Nanobody substitutions against a YkuS family protein from Sporosarcina

Target, YkuS family protein: MKRIAIEQPYEDVATALQARGYETKMFNSDEDVKGYDIGVVRAINEGNTQEFDFPVVSMRGMTIEEAVDAVEHKANLMQ

Starting nanobody, numbered sequentially along the chain shown: QVQLQESGGGLVQPGGSLRLSCAASGSIDSEYSTGWYRQAPGKQREPVAISFSSGGEIYAEPVKGRFTISRDNAQNKVYLQMNSLKPEDTAVYYCWLFQRSTGSSSWGQGTQVTVSS

Predicted structure:
């Protein structure tokens, strides 16, 4: 089961991913986030300078459904 | 602050149907995602169905094809139509509302659904 880190305030994306069977954890931009397989962030290189040890999906320019699909696609490639 | 109140729970036989309603005290227009969670005894609360502010819907796999979420923004109501109910659907069902602009979520008090012969 893949573990997904989701940047605030995208709790709705987290809920959708939980419904799809993923373990999710919300984080704030100022938190150090480790031990996850995939991240969902507001925007890559915008307001958040943290480097991630895992691939991320940016919410910029995406609907929630598109972001959930993108996470699932990345998760399937890791199998 | 938006307040939520669920109704429509009850006792139903396996294979039966129920329609849950959730009344919101304020607008639930395009700024809100809405959804239903459930919590069975001894288990963690889990999402069941989500209707996004952008118009999409997602269902948990155990309920897909049997449950339908809908919303009536004019009346500030969210519904969950539950068909082909099974004993494993027995839980307290919670309405959930999320406004991304504020990061605020609201929960109802829950309504009991019991599926038993």

Nothing here was tested at the bench: the structures were computed, and every effect on binding is a model's prediction.

The first mutant carried aspartate in place of Gly103, in CDR3 of the binder. This substitution probably makes no difference to binding. In the starting nanobody, Gly103 had no side chain to offer and only grazed the target's Pro9. Aspartate filled in that contact and lay against Pro9, but it also brought a negative charge close to the target's Glu11. Elsewhere, the binder's Trp96 gained a hydrogen bond to Glu11, while Ser33 lost its hydrogen bond to the target's Asp12. A likely reading is that the better contact with Pro9 was offset by the repulsion between two acids. The starting nanobody stayed the running best.

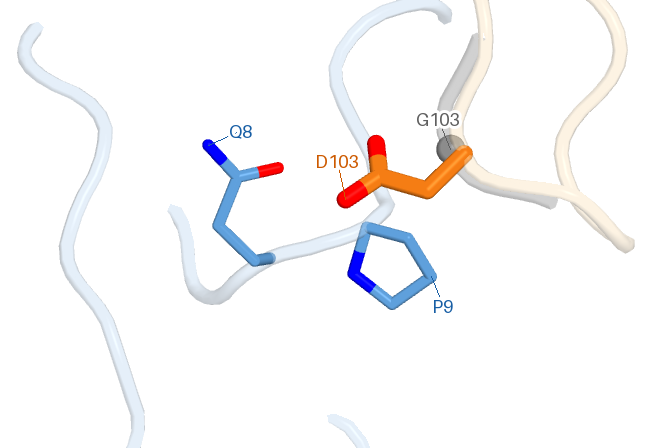
Close-up of aspartate (orange) in place of Gly103 (gray) in the binder, with the target's Gln8 and Pro9 in blue. Dashes in these pictures mark polar contacts in a single prediction; a bond that most other predictions lack is treated as absent in the text.

The next mutant had leucine in place of Ile58, at the end of CDR2. Against the running best, this substitution is predicted to leave the binder essentially unchanged. Ile58 had rested on the target's Arg20 and Val68. Leucine kept Arg20, gave up Val68 and reached Ala16 and Ala19 instead. The two side chains are equally greasy and about the same size, which probably explains why one could stand in for the other. The hydrogen bond from Ser33 to Asp12 was again absent from the model, with no visible penalty. The starting nanobody was kept.

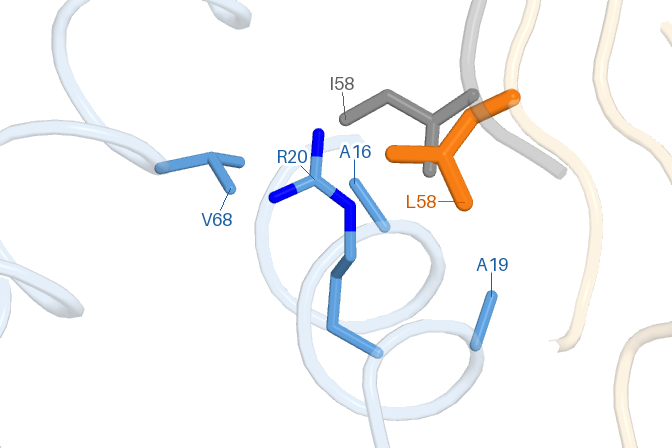
Close-up of leucine in place of Ile58, with the target's Ala16, Ala19, Arg20 and Val68.

The same position was then given valine in place of Ile58. In our computational screen, this substitution was predicted to leave binding unchanged. Valine is one carbon shorter than isoleucine but has the same branched shape. It held on to Arg20, lost Val68 and touched Ala16. As with leucine, the exact set of neighbors shifted while the oily character of the contact stayed, and that seems to be what counted. The starting nanobody remained the running best.

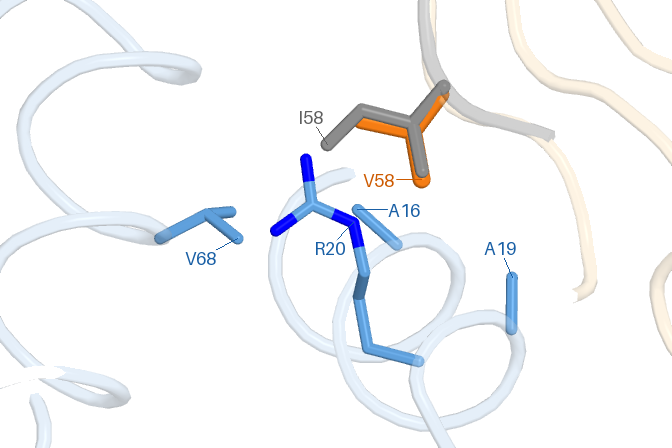
Close-up of valine in place of Ile58, with the target's Ala16, Ala19, Arg20 and Val68.

In CDR1, the next mutant had phenylalanine in place of Ser33; target binding was predicted to be greatly diminished. In the running best, Ser33 was a small polar residue that made a hydrogen bond to the target's Asp12. Phenylalanine cannot make that bond with its side chain, and it is far larger. The model could not place this mutant on the target with any confidence, so its new contacts are unknown. The bulk of the ring is the likelier culprit, since the hydrogen bond had already gone missing in earlier mutants that held their ground. The substitution was dropped.

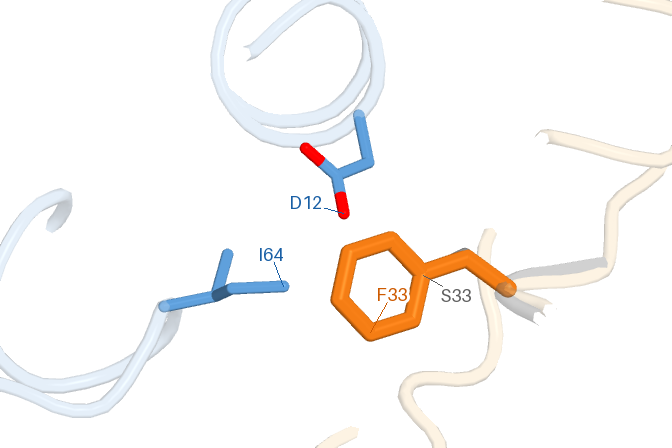
Close-up of phenylalanine in place of Ser33, laid onto the earlier design's pose, with the target's Asp12 and Ile64.

Position 103 came up again, now with asparagine in place of Gly103. This substitution probably improves binding. Like aspartate, asparagine lay against the target's Pro9, where glycine had barely reached. The model also showed the same losses as with aspartate: the hydrogen bond from Ser33 to Asp12, the contact of Phe98 with Pro9 and that of Arg100 with Ile64. What sets the two apart is charge. Asparagine is nearly the same size as aspartate but neutral, so it probably gained the contact with Pro9 without being repelled by Glu11. This mutant became the running best, and the substitutions that follow were made on it.

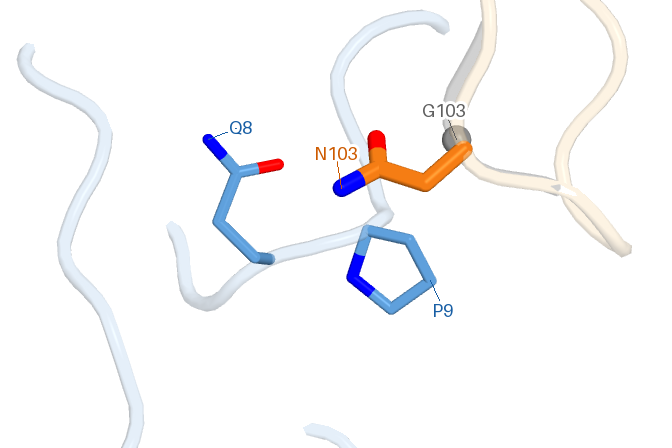
Close-up of asparagine in place of Gly103, with the target's Gln8 and Pro9.

The next mutant carried serine in place of Asp29, in CDR1. Against the running best, this substitution is predicted to leave the binder much as it was. Asp29 had no lasting contact with the target, and neither did the serine that replaced it. Removing a negative charge could matter near a charged partner, but here the side chain was apparently too far from the target for that to show. The running best kept its Asp29.

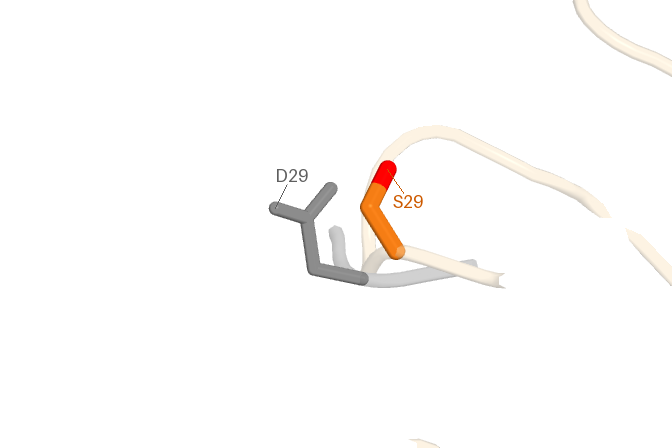
Close-up of serine in place of Asp29, where no target residue is close enough to be drawn.

In CDR2, alanine was put in place of Ser54. In our computational screen, this substitution was predicted to leave binding unchanged. Ser54 had only a marginal contact with the target's Ile64, and alanine had no steady contact at all. The swap removed a hydroxyl group that was not bonded to the target in the running best, so little was there to lose. The serine was retained.

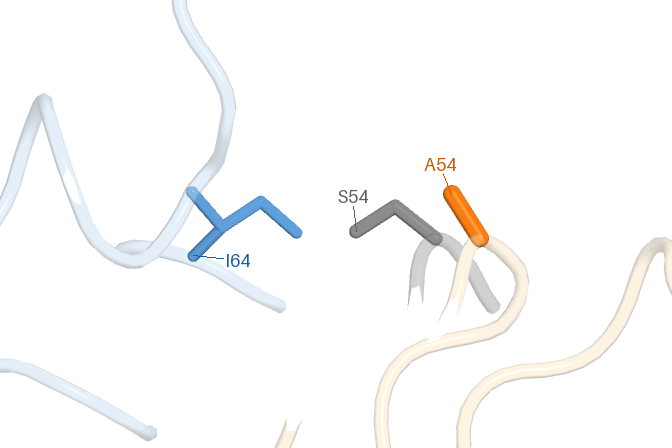
Close-up of alanine in place of Ser54, with the target's Ile64.

The next mutant, in CDR3, had glutamate in place of Phe98; target binding was predicted to be greatly diminished. Phe98 had its aromatic ring against the target's Glu11 and Asp12. Glutamate takes away the ring and puts a negative charge beside two residues that are themselves acidic. Repulsion, together with the lost aromatic surface, is the probable reason, though one substitution cannot separate the two. The model found no trustworthy placement for this mutant, and the running best stood.

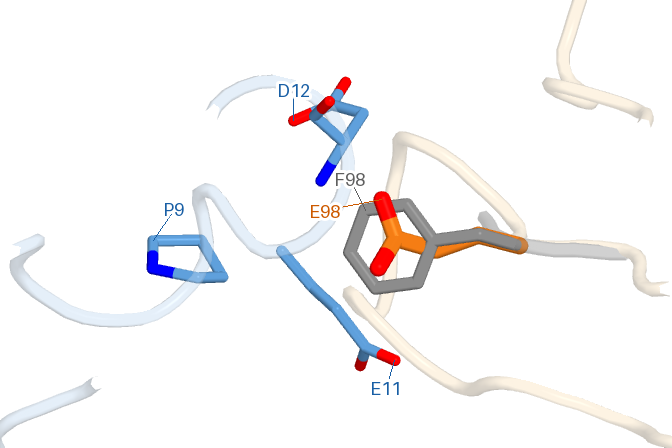
Close-up of glutamate in place of Phe98, laid onto the earlier design's pose, with the target's Pro9, Glu11 and Asp12.

Lysine then took the place of Ile50, in CDR2. This substitution probably impairs binding severely. Ile50 was a greasy side chain resting on the target's Thr15, in a neighborhood that also includes Ala14, Ala16 and Ala19. Lysine is longer and carries a positive charge, which is costly to bury among small, mostly nonpolar residues. The target's acids are not far away, but any attraction to them was evidently not enough. With no reliable pose for the mutant, this remains an inference. Ile50 stayed.

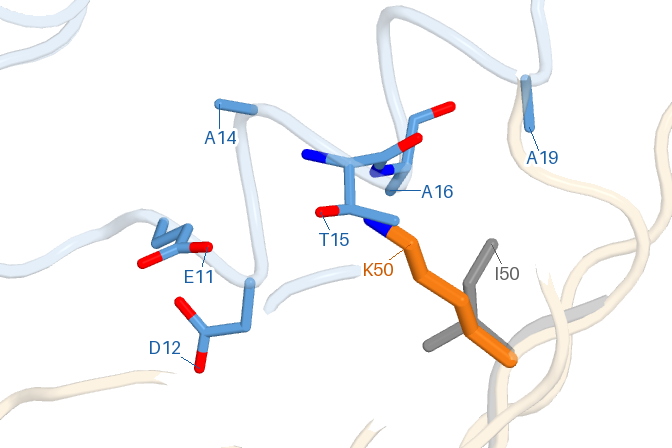
Close-up of lysine in place of Ile50, laid onto the earlier design's pose, with the target's Glu11, Asp12, Ala14, Thr15, Ala16 and Ala19.

Back in CDR3, the next mutant had threonine in place of Trp96. Against the running best, this substitution is predicted to leave a poorer binder. Trp96 spread its large ring system over three target residues, Glu11, Asp12 and Thr15. Threonine is a fraction of that size and could not cover the same surface, which is probably where the loss came from. The mutant could not be docked with confidence either, so what threonine touched, if anything, is uncertain. Trp96 was kept.

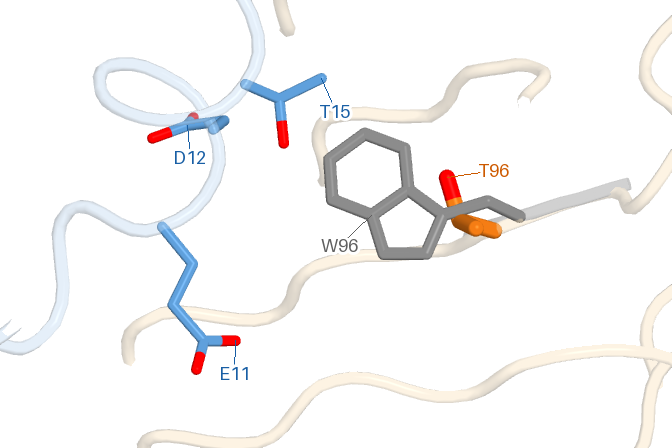
Close-up of threonine in place of Trp96, with the target's Glu11, Asp12 and Thr15.

Position 58 returned with tryptophan in place of Ile58. In our computational screen, this substitution was predicted to weaken binding greatly. In the running best, Ile58 had only light contact with the target's Ala16, Ala19, Arg20 and Val68. More surface might seem welcome at such a place, but tryptophan is much bulkier than isoleucine, leucine or valine, and there was probably no room for it. The model gave no dependable pose to check this against. The isoleucine stayed.

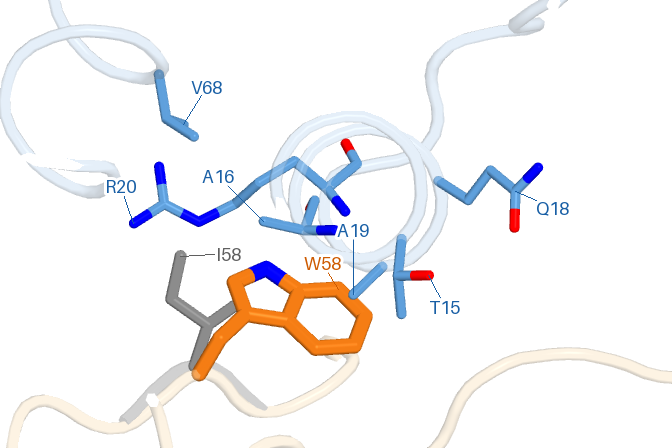
Close-up of tryptophan in place of Ile58, laid onto the earlier design's pose, with the target's Thr15, Ala16, Gln18, Ala19, Arg20 and Val68.

In CDR1 once more, the next mutant had valine in place of Ser33; target binding was predicted to be preserved. By this stage Ser33 just brushed the target's Asp12, without a hydrogen bond. Valine made a fuller contact with Asp12, and the binder's Ser54 gained a hydrogen bond to the target's Glu65. Neither change moved the prediction. Valine is only a little larger than serine, so it probably fitted where phenylalanine had not, but an oily side chain has little to offer an acid. The running best was unchanged.

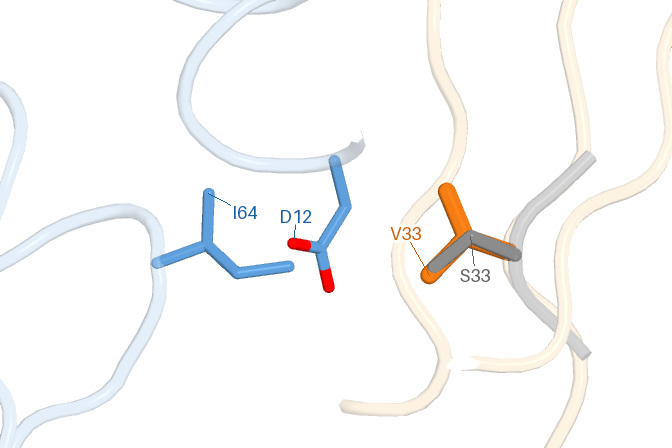
Close-up of valine in place of Ser33, with the target's Asp12 and Ile64.

The same position next received leucine in place of Ser33. This substitution probably impairs binding severely. Leucine is as nonpolar as valine but longer, so the loss of polarity alone does not explain the result. Taken with phenylalanine and valine, it suggests that size is the limit here: a short side chain was tolerated beside Asp12, and longer ones were not. The model again lacked a confident pose. Ser33 was kept.

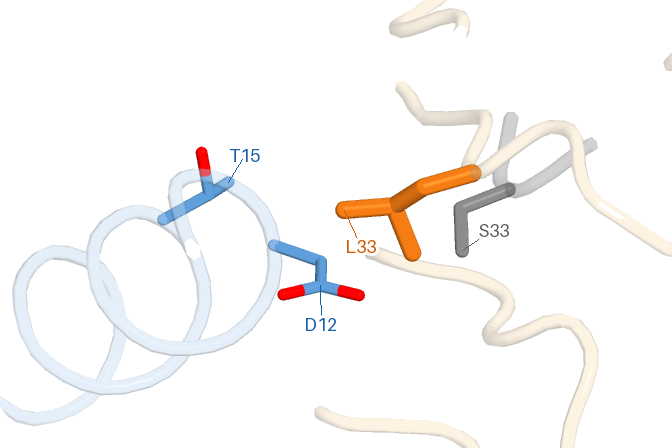
Close-up of leucine in place of Ser33, with the target's Asp12 and Thr15.

The next mutant carried phenylalanine in place of Tyr59, in CDR2. Against the running best, this substitution is predicted to leave the binder no better and no worse. The two residues differ by a single hydroxyl group, and both made the same faint contact with the target's Ala19. The hydroxyl took no part in binding the target in the model, which fits the lack of any effect. Tyr59 remained.

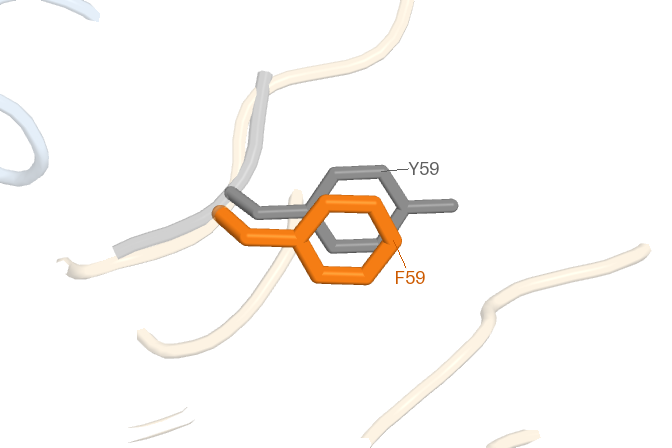
Close-up of phenylalanine in place of Tyr59, where no target residue is close enough to be drawn.

In CDR3, isoleucine was put in place of Thr102. In our computational screen, this substitution was predicted to strengthen binding. Neither threonine nor isoleucine had a steady contact with the target, so any benefit must have been indirect. In the new model, the binder's Ser105 made a hydrogen bond to the target's Glu11, and Ile58 settled against Ala16. The oilier side chain may have helped CDR3 hold a favorable shape, but the contacts do not show this. The mutant became the running best, now carrying both Asn103 and Ile102.

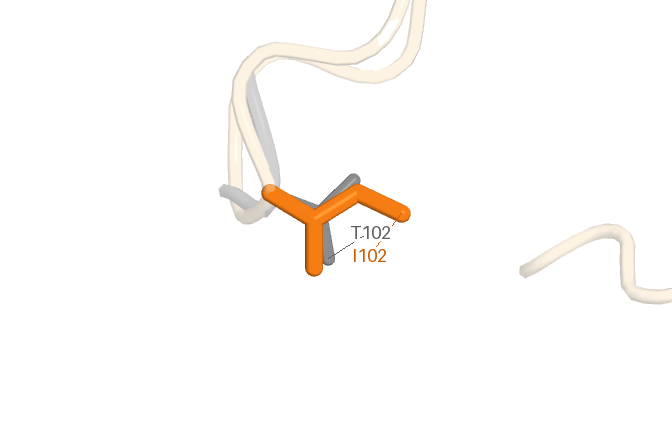
Close-up of isoleucine in place of Thr102, where no target residue is close enough to be drawn.

Valine in place of Ile58 was then tried again on this new background; target binding was predicted to be preserved. Valine kept the contact with Ala16 and added one with Arg20. Ser33 regained its hydrogen bond to Asp12, while the hydrogen bonds from Trp96 and Ser105 to Glu11 disappeared. These gains and losses may have balanced out. As on the starting nanobody, a slightly smaller greasy residue did the job about equally well, and Ile58 was left in place.

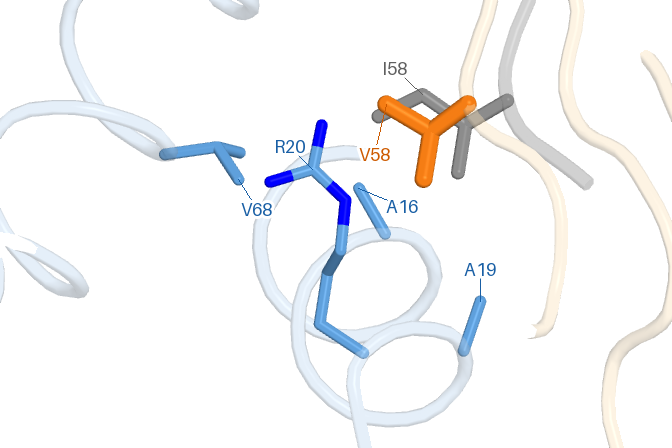
Close-up of valine in place of Ile58 on the later background, with the target's Ala16, Ala19, Arg20 and Val68.

The next mutant had glutamate in place of Asn103. This substitution probably impairs binding. In the running best, Asn103 made a hydrogen bond to the target's Gln8 and lay against Pro9. Glutamate kept Pro9 and formed a salt bridge with the target's Arg42, but lost the bond to Gln8. A new salt bridge looks attractive on paper, yet it did not rescue the prediction. The likely cost was an acidic group in a region where the target already has Glu11, in line with the lack of gain from aspartate. Asn103 stayed.

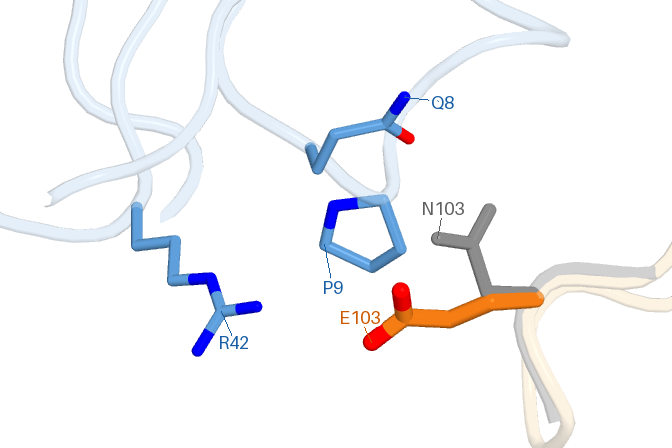
Close-up of glutamate in place of Asn103, with the target's Gln8, Pro9 and Arg42.

The last mutant had leucine in place of Phe52, in CDR2. Against the running best, this substitution is predicted to leave a better binder. Phe52 had rested on the target's Ala16, Ile64 and Glu65. Leucine kept Ile64 and Glu65 but let go of Ala16, and Trp96 lost its contact with Asp12. On contacts alone this looks like a step back, so they do not explain the gain. Leucine is smaller and more flexible than phenylalanine and may simply have suited Ile64 better. This mutant was carried forward as the running best.

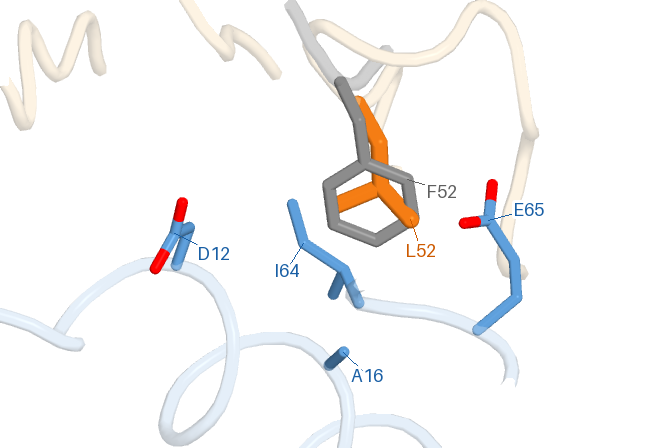
Close-up of leucine in place of Phe52, with the target's Asp12, Ala16, Ile64 and Glu65.

That left the mutant with Leu52, Ile102 and Asn103 as the overall best. It is predicted to bind far better than the starting nanobody, through an interface modelled with moderate confidence.

Final nanobody: QVQLQESGGGLVQPGGSLRLSCAASGSIDSEYSTGWYRQAPGKQREPVAISLSSGGEIYAEPVKGRFTISRDNAQNKVYLQMNSLKPEDTAVYYCWLFQRSINSSSWGQGTQVTVSS

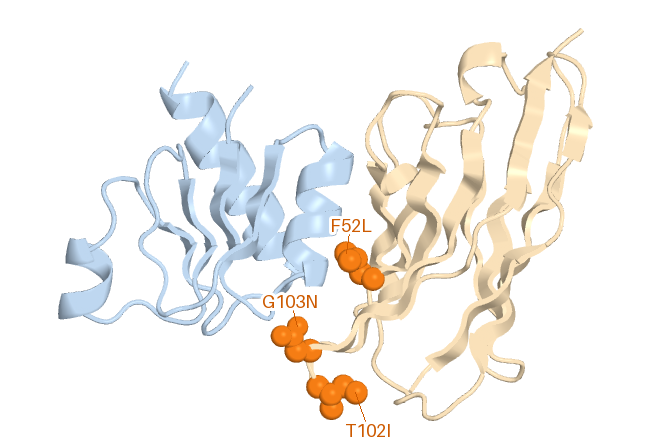
The whole final complex, with the target in pale blue, the binder in pale orange and the side chains that differ from the start as orange spheres.

Taken together, the predictions favor a binder that covers the target's helix from Glu11 to Arg20 with nonpolar and aromatic side chains, and meets its acids with hydrogen bonds or positive charge. In CDR3, Trp96 and Phe98 lie along Glu11, Asp12 and Thr15. Position 96 seems to need a large side chain, as threonine was too little, and position 98 did not accept an acid. Arg100 forms a salt bridge with the target's Asp12 and Ser105 a hydrogen bond to Glu11; both suit an acidic surface, though neither was varied.

In CDR2, position 50 favors a nonpolar residue over lysine. Position 58 accepts isoleucine, leucine or valine, but not tryptophan. Position 52 favors leucine over phenylalanine against Ile64 and Glu65, for reasons the model leaves open. In CDR1, position 33 should stay small: serine and valine were equivalent, while leucine and phenylalanine were predicted to be very harmful.

Position 103, beside Pro9, favors neutral asparagine. Aspartate brought no gain over glycine, and glutamate was worse than asparagine even with a salt bridge to Arg42. Isoleucine at 102 is favored without touching the target, a reminder that a residue behind the interface can matter. Positions 29, 54 and 59 made little difference when changed, although Ser54 does form a hydrogen bond to Glu65 in the final model, which its alanine test, made on an earlier background, did not address. Above all, the predictions advise against adding acids near Glu11 and Asp12, burying a charge near Thr15, or forcing bulky side chains into positions 33 and 58.